Biochemist: The target is an archaeal KEOPS complex subunit: MIRARIRVRVTNRAMAESIVQSIEPDNVGMEGLKIEPRISKENAYFTITHSGKIETFISTLDDVLRCIQAARSTLHRIVKEKPS

The starting design is a 94-residue minibinder: HSALSKKKLKKLEKKVKELAELLKILMLVKKDMPGVELEISMKPNMVEEAKSAMRKTFDKAEKAAEKRGDKEKLAELKALRKEFEAVIAKIEAL

The two are predicted to dock like this:
Amino acid sequence: MIRARIRVRVTNRAMAESIVQSIEPDNVGMEGLKIEPRISKENAYFTITHSGKIETFISTLDDVLRCIQAARSTLHRIVKEKPS
Amino acid sequence: HSALSKKKLKKLEKKVKELAELLKILMLVKKDMPGVELEISMKPNMVEEAKSAMRKTFDKAEKAAEKRGDKEKLAELKALRKEFEAVIAKIEAL
Repeated sequence: MIRARIRVRVTNRAMAESIVQSIEPDNVGMEGLKIEPRISKENAYFTITHSGKIETFISTLDDVLRCIQAARSTLHRIVKEKPS
Repeated sequence: HSALSKKKLKKLEKKVKELAELLKILMLVKKDMPGVELEISMKPNMVEEAKSAMRKTFDKAEKAAEKRGDKEKLAELKALRKEFEAVIAKIEAL
């Protein structure tokens, strides 16, 4: 069994919730694969556990990270367009 | 048997490729994803056992290729082994 823990630091809880929701379809994993999101303070956490082939774990990890980056790019664009 | 030897080399290539993909992901997070931390949990003895198993597999395959005089296969194995060790070294430096 191999486990990955991802911590995404955000500026507020609403952003953490947005990132978690962007990955929600991937939370219902395949057999032997589990993606467990958690929000604590200003962090979104993702724990990925897999008991099968490592290629499935690597593919899932890559997909989750791509989703996180896409969600952050959208949020970053919104923040950048607002006056401070 | 040449078909069996080719299949064993292909399995080694796949394992090295999977490690290289993992390295690429680790580097991407460190370089391009500020505010994101990635931790992969493996026990230290499991990591050393996996490395030892891979090295033993390379040793066995290289010795077999040497014994039958297959210089082309031996060169391929040595190149793949060099890539494996480079990927491992980079992962451990992270």

Where do they meet?

Structural biologist: Every structure and effect here is computed, and none has experimental confirmation. Binder G35, E37, E39 and S41 pair backbone to backbone with target R9, R7, R5 and R3, extending a sheet. Alongside, the binder's first helix lies against a target helix. Binder K14 and E18 sit by target E55, while binder I25 and V29 cover target L61 and L65.

Biochemist: Is complex formation favoured or disfavoured by the binder mutations K14E+M42Q?

Structural biologist: Disfavoured, in the prediction. Binder K14 loses its salt bridge with target E55 on becoming glutamate, while Q42, in the loop after the strand, still rests on target I2 as methionine does. Charge reversal is a plausible cause, though the mutations aren't separated. The starting design remains the current lead.

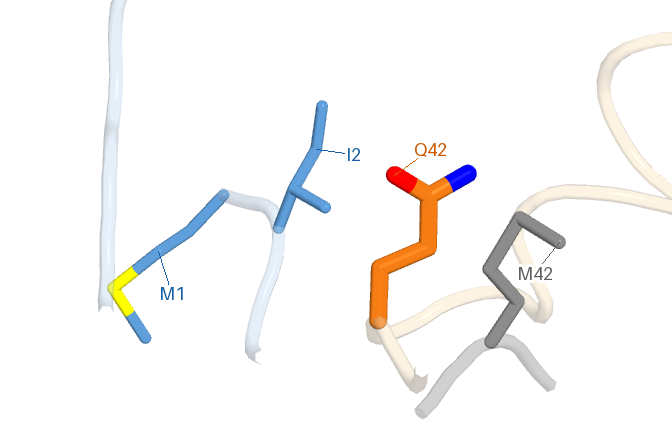
M42Q beside target M1 and I2, with the old side chain gray, the new one orange and target residues blue. Here and below, any dashes link polar atoms that lie close in one sampled model; the text goes by what most predictions agree on, which may be fewer bonds.

Biochemist: Does V29I+K82A make the association less stable?

Structural biologist: Yes, it is predicted to be less stable. Valine and isoleucine at binder position 29 both touch target L65, and position 82, in the third helix, has no lasting target contact either way. The contacts don't explain the loss.

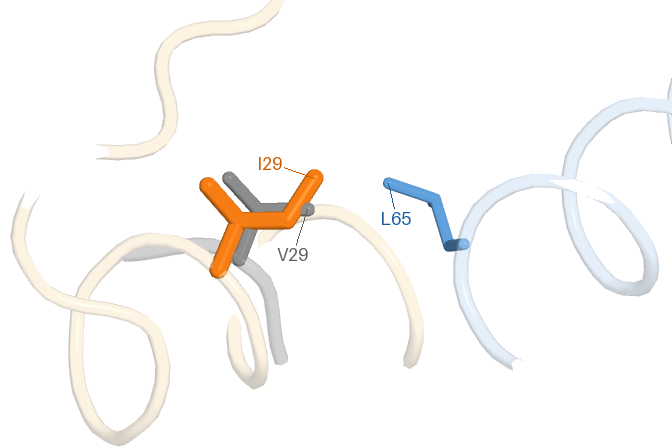
V29I beside target L65.

Biochemist: Does D32Q+E37Q represent an improvement in binding?

Structural biologist: No, predicted binding is neither better nor worse, so the current lead stays. At the end of the first helix, binder D32's hydrogen bond to target Q69, made through the backbone, gives way to a glancing contact. On the strand, Q37 keeps its pairing and packing with target R7, trading a salt bridge for a hydrogen bond. That charge seems dispensable.

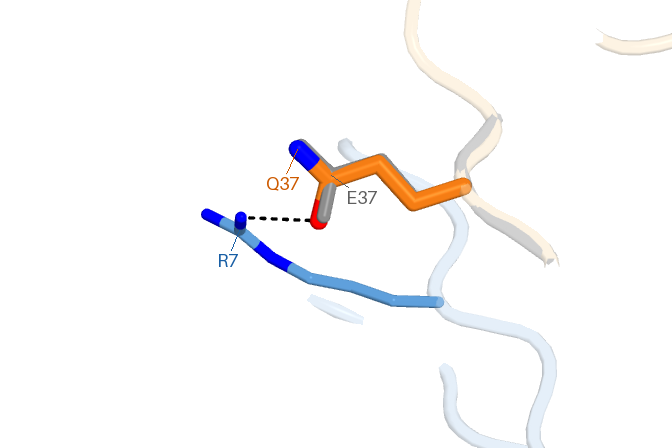
E37Q beside target R7.

Biochemist: How would you characterise the outcome of E21W+L38F?

Structural biologist: Severely impaired binding is predicted. In the current lead, binder E21 on the first helix grazes target I58, and L38 on the strand sits against target L61. The candidate can't be placed reliably on the target, so its contacts are unknown. Crowding by the larger rings is only a guess.

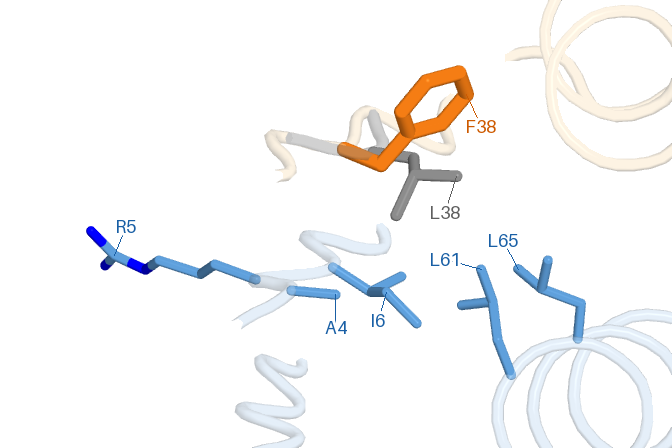
L38F with target A4, R5, I6, L61 and L65.

Biochemist: Is complex formation favoured or disfavoured by E18N+L28Y?

Structural biologist: Favoured, as modelled, and this becomes the current lead. Binder E18 puts a negative charge near target E55. Neutral asparagine hydrogen-bonds to that residue instead, and extends its packing from target I54 and E55 to I58. Farther along the helix, Y28 brushes target Q69, where leucine has no lasting contact. Binder K14 also settles against target E55, and binder M33 against target I68. Relief of repulsion looks the likeliest reason, but both mutations go forward.

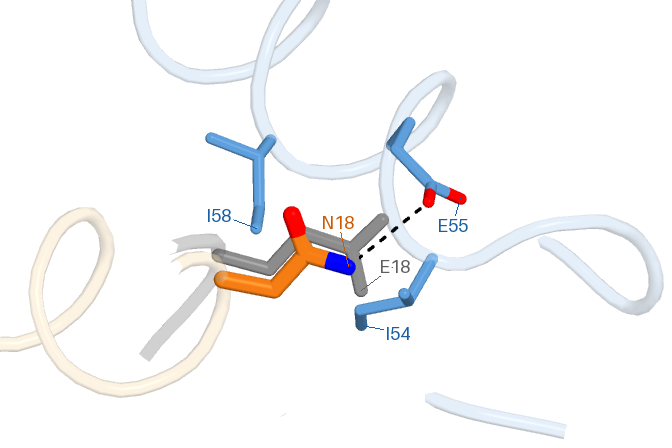
E18N with target I54, E55 and I58.

Biochemist: Does K14T+I25A destabilise the association?

Structural biologist: Yes, the computed association is less stable. Both first-helix side chains get shorter. T14 loses the salt bridge and hardly reaches target E55, while A25 only skims target L61, D62 and L65, where isoleucine sits firmly on L61. Either loss could matter.

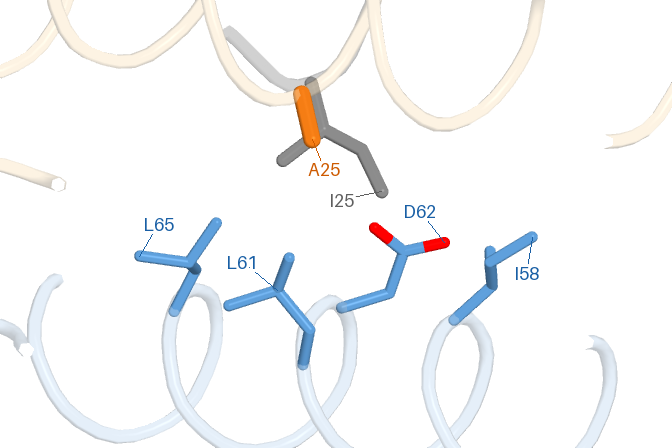
I25A with target I58, L61, D62 and L65.

Biochemist: Is L38H+S41A an improvement?

Structural biologist: No, a large predicted regression. Histidine gives up leucine's contact with target L61 and only grazes target R5 and I6. A41 keeps the backbone bond to target R3. Binder I40 also leaves target I2, although binder L22 gains target I58. I suspect a polar ring is poorly suited to the greasy seam between the target's strand and helix.

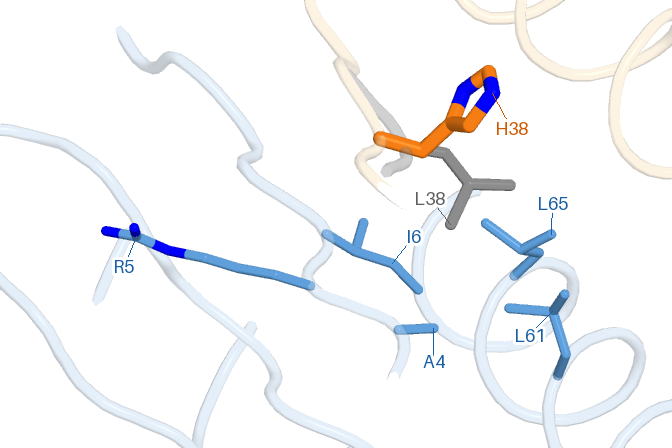
L38H with target A4, R5, I6, L61 and L65.

Biochemist: Characterise the binding outcome of N18A+E21L.

Structural biologist: Essentially unchanged in the prediction, so neither mutation is kept. A18 touches only target E55, without a hydrogen bond, and L21 lies on target I58 as glutamate now does. Binder L22 and M46 pick up target I58 and M1, while binder M33 and I40 lose target I68 and I2. The K14 salt bridge goes too. New packing may compensate, but neither polar link to target E55 appears indispensable.

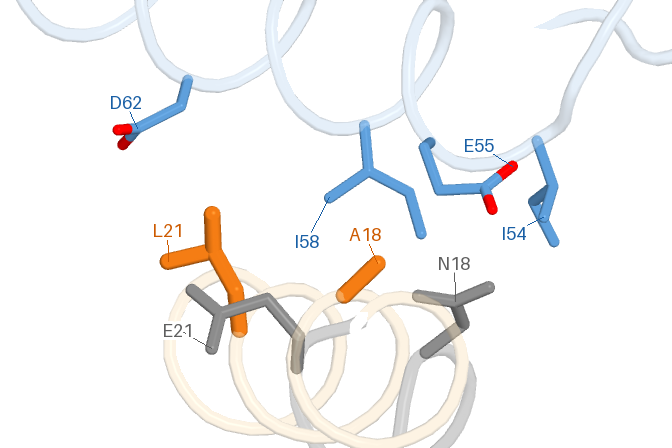
N18A+E21L with target I54, E55, I58 and D62.

Biochemist: Does N45K+S52A favour or disfavour complex formation?

Structural biologist: It is predicted to favour it, and both mutations join the current lead. They lie in the binder's second helix, and neither position holds a target contact before or after. Lysine and alanine generally suit helices better than asparagine and serine, so a steadier fold is conceivable, but the contacts offer no explanation.

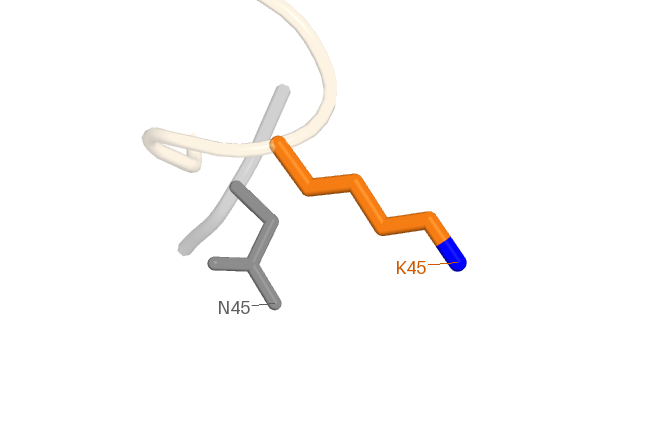
N45K, with no target residue near enough to draw.

Biochemist: Does M33W+I40V make the association less stable?

Structural biologist: Yes, as modelled. In the loop before the strand, binder M33 reaches target L65, I68 and Q69, whereas tryptophan misses I68. On the strand, V40 keeps target F57 but exchanges target I2 for A4. Binder N18 and E21 also come off target I58, and binder D32 loses its bond to target Q69, suggesting a wider shift in fit.

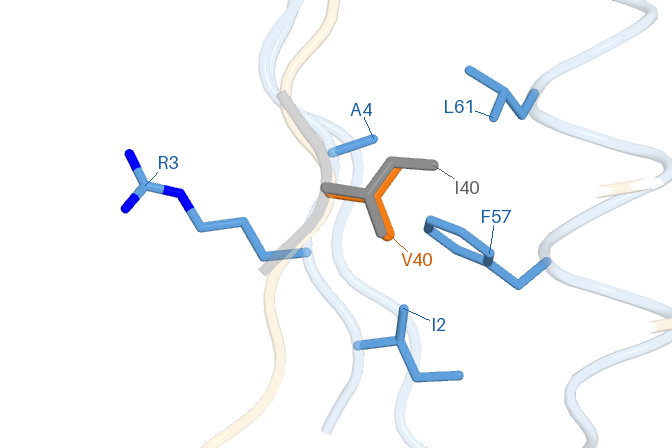
I40V with target I2, R3, A4, F57 and L61.

Biochemist: Does L38F+E39Y improve binding?

Structural biologist: No, the prediction is a large regression. F38 touches target A4 and I6 as well as L61, and Y39 preserves the backbone pairing with target R5, but binder I40 loses target I2. The ring may wedge the surfaces apart, so touching more residues needn't mean fitting better.

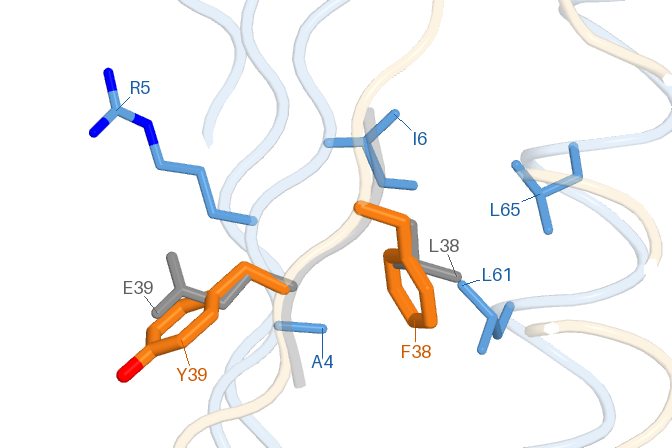
L38F+E39Y with target A4, R5, I6, L61 and L65.

Biochemist: What is the binding outcome of N18E+M33S?

Structural biologist: Greatly impaired, by prediction. Glutamate replaces asparagine's packing and hydrogen bond with a like charge beside target E55. S33 hydrogen-bonds to target Q69 but abandons target L65 and I68. Binder K14 and E21 lose packing too, and binder D32 its hydrogen bond. Repulsion and lost hydrophobic cover probably both contribute.

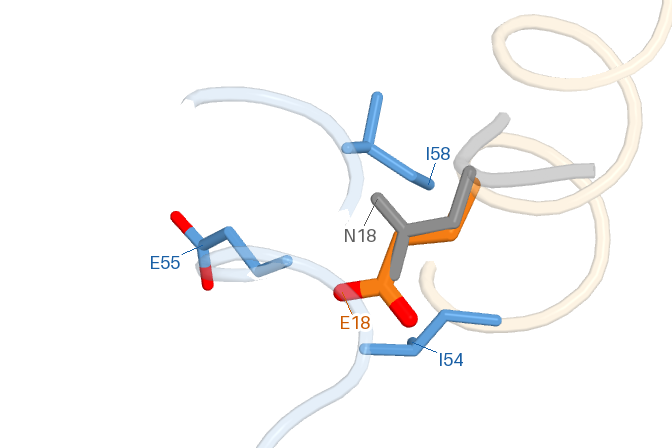
N18E with target I54, E55 and I58.

Biochemist: Is complex formation favoured or disfavoured by K14R+M42W?

Structural biologist: Disfavoured, as computed. Arginine retains the salt bridge with target E55 but lacks lysine's packing against it, and W42 touches target I2 as methionine does. Keeping the charge isn't enough in this pair, though I can't say which mutation is responsible.

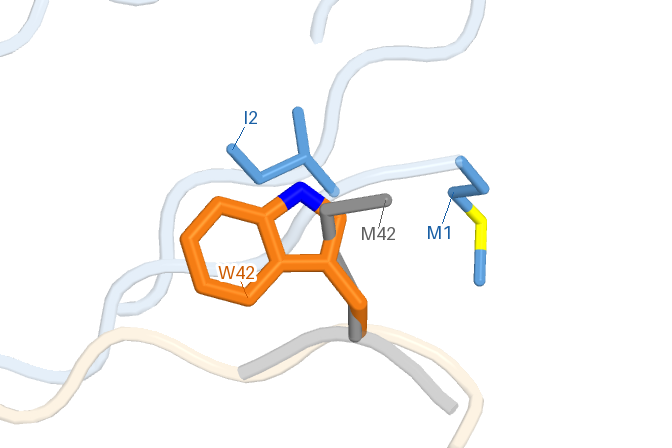
M42W beside target M1 and I2.

Biochemist: Does I40V+A89K destabilise the association?

Structural biologist: No, predicted stability is about the same, and the current lead stands. V40 holds target F57 while losing target I2, and binder D32 loses its bond to target Q69. Position 89, in the binder's third helix, stays out of contact. Valine seems tolerated here, which points toward tryptophan as the trouble in M33W+I40V.

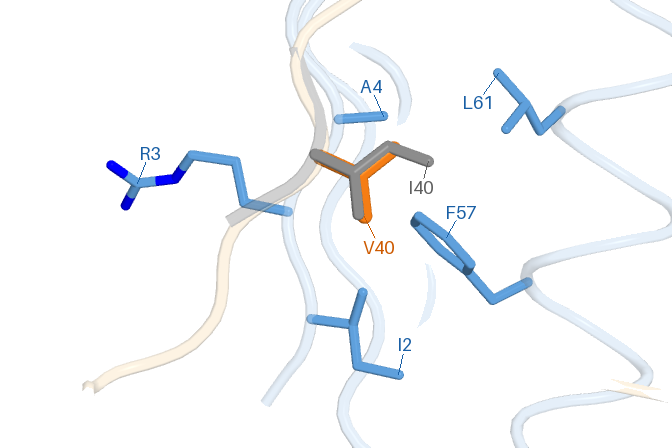
I40V with target I2, R3, A4, F57 and L61.

Biochemist: Is K14E+L38F an improvement?

Structural biologist: No, a steep predicted regression. E14 turns attraction to target E55 into a meeting of like charges. F38 adds target I6 to its L61 contact, and binder I40 again loses target I2. Every candidate with F38 so far fares much worse, whatever its partner mutation, which implicates the ring without isolating it.

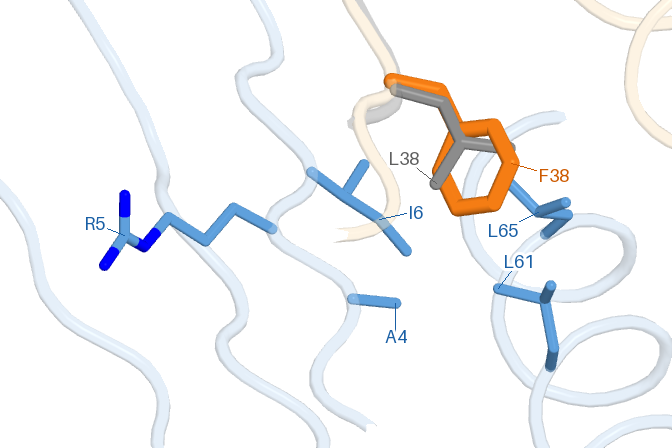
L38F with target A4, R5, I6, L61 and L65.

Biochemist: Characterise the outcome of P34W+G35M.

Structural biologist: Modelled binding is badly impaired. In the binder loop, P34's backbone hydrogen-bonds to target R72, whereas W34 merely brushes target R72 and H76. M35 keeps the pairing with target R9 and adds packing on target R72, but binder D32 loses its bond to target Q69. Rigid proline and flexible glycine may together shape a turn that these replacements can't reproduce.

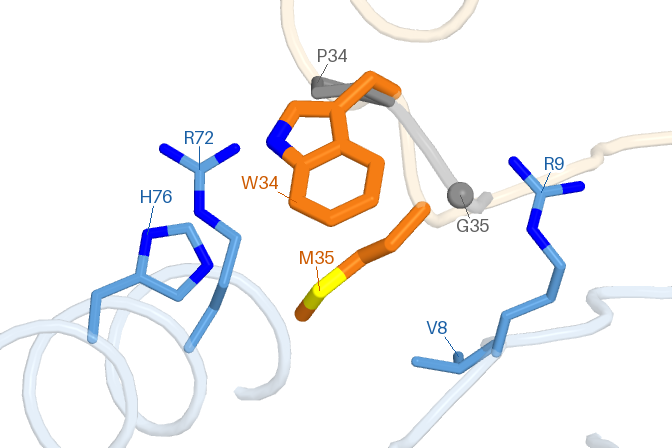
P34W+G35M with target V8, R9, R72 and H76.

Biochemist: Does M33L+I40E favour or disfavour complex formation?

Structural biologist: It strongly disfavours it, in the prediction. L33 keeps target L65 and Q69 but misses I68, and E40 loses both target I2 and F57. Binder S41's backbone bond to target R3 breaks, and binder E21 and D32 lose contacts as well. A charge facing that hydrophobic patch probably peels away the end of the strand.

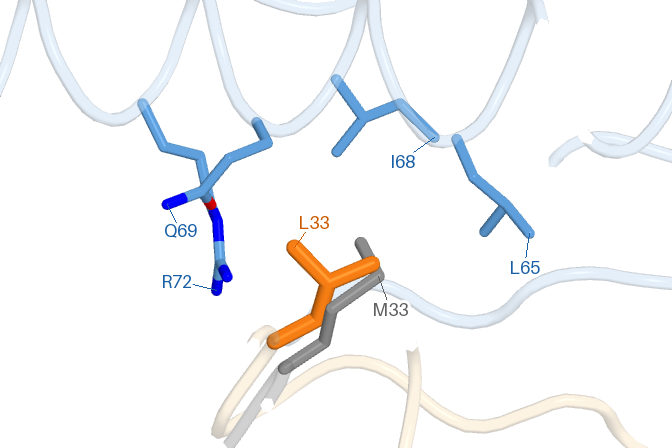
M33L with target L65, I68, Q69 and R72.

Biochemist: Does L22I+M46E make the association less stable?

Structural biologist: No, it is predicted to become more stable, making this the current lead. In the first helix, L22 only grazes target F57 and L61, while I22 nestles against target I54 and I58. In the second helix, E46 turns a faint contact with target M1 into a hydrogen bond to its backbone. Binder I40 also gains target L61. The different branching, the new bond or both could account for the gain.

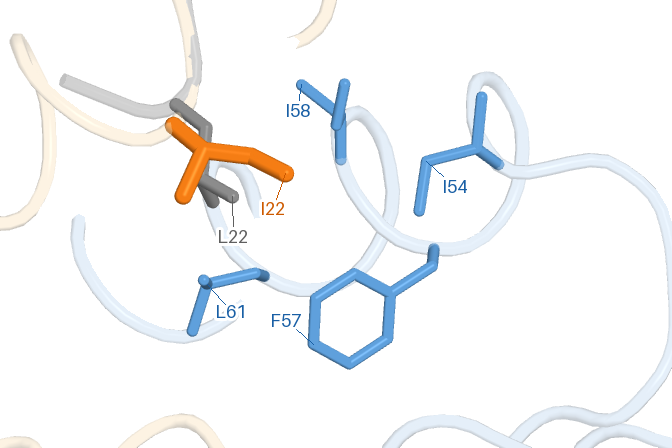
L22I with target I54, F57, I58 and L61.

Biochemist: Does M33R+E46K represent an improvement?

Structural biologist: No, a large regression is predicted. R33 keeps target Q69 but loses target L65, K46 gives up the bond to target M1, and binder V36 comes off target V8. Arginine is probably a poor partner for that leucine, though the charge reversal at binder position 46 may share the blame.

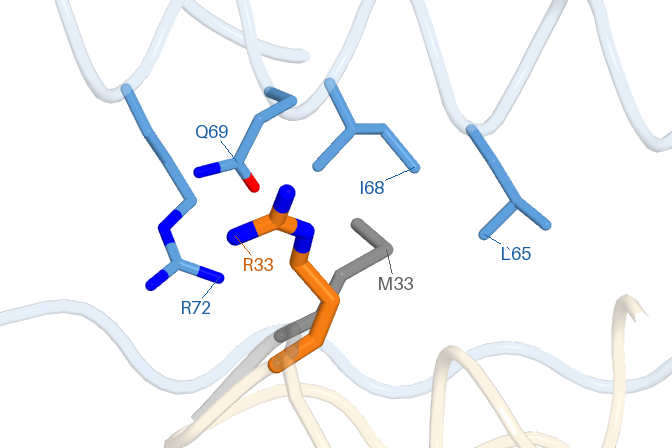
M33R with target L65, I68, Q69 and R72.

Biochemist: Which design comes out best overall?

Structural biologist: The one carrying E18N+L22I+L28Y+N45K+M46E+S52A. Its predicted binding is far better than the starting design's, and its interface is modelled with confidence. Its sequence is: HSALSKKKLKKLEKKVKNLAEILKILMYVKKDMPGVELEISMKPKEVEEAKAAMRKTFDKAEKAAEKRGDKEKLAELKALRKEFEAVIAKIEAL

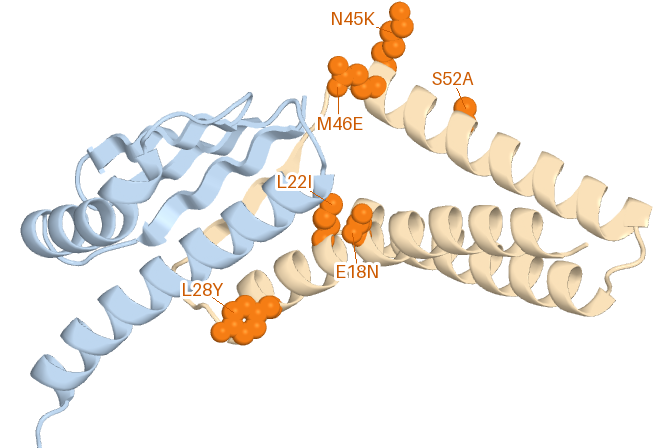
The final complex, with the target pale blue, the binder pale orange and side chains that differ from the start as orange spheres.

Biochemist: So what does this target want from a binder?

Structural biologist: The predictions favour an edge strand paired through binder positions 35, 37, 39 and 41, with compact hydrophobic side chains facing the target's helix. That means leucine at 38 against target L61, and isoleucine or valine at 40 against target F57. In the binder's flanking loops they favour M33 on target L65, the P34 and G35 turn, and M42 on target I2.

Along the binder's first helix, they favour I22, I25 and V29 over the target's ridge of I54, I58, L61 and L65, with lysine at 14 and a neutral residue at 18 beside target E55. Binder E46 may help secure the target's amino terminus.

They disfavour acids near target E55, rings at binder position 38, an acid at 40, bulky residues in the turn, and replacing M33. Since the mutations all come in pairs, each preference for a single position remains an inference.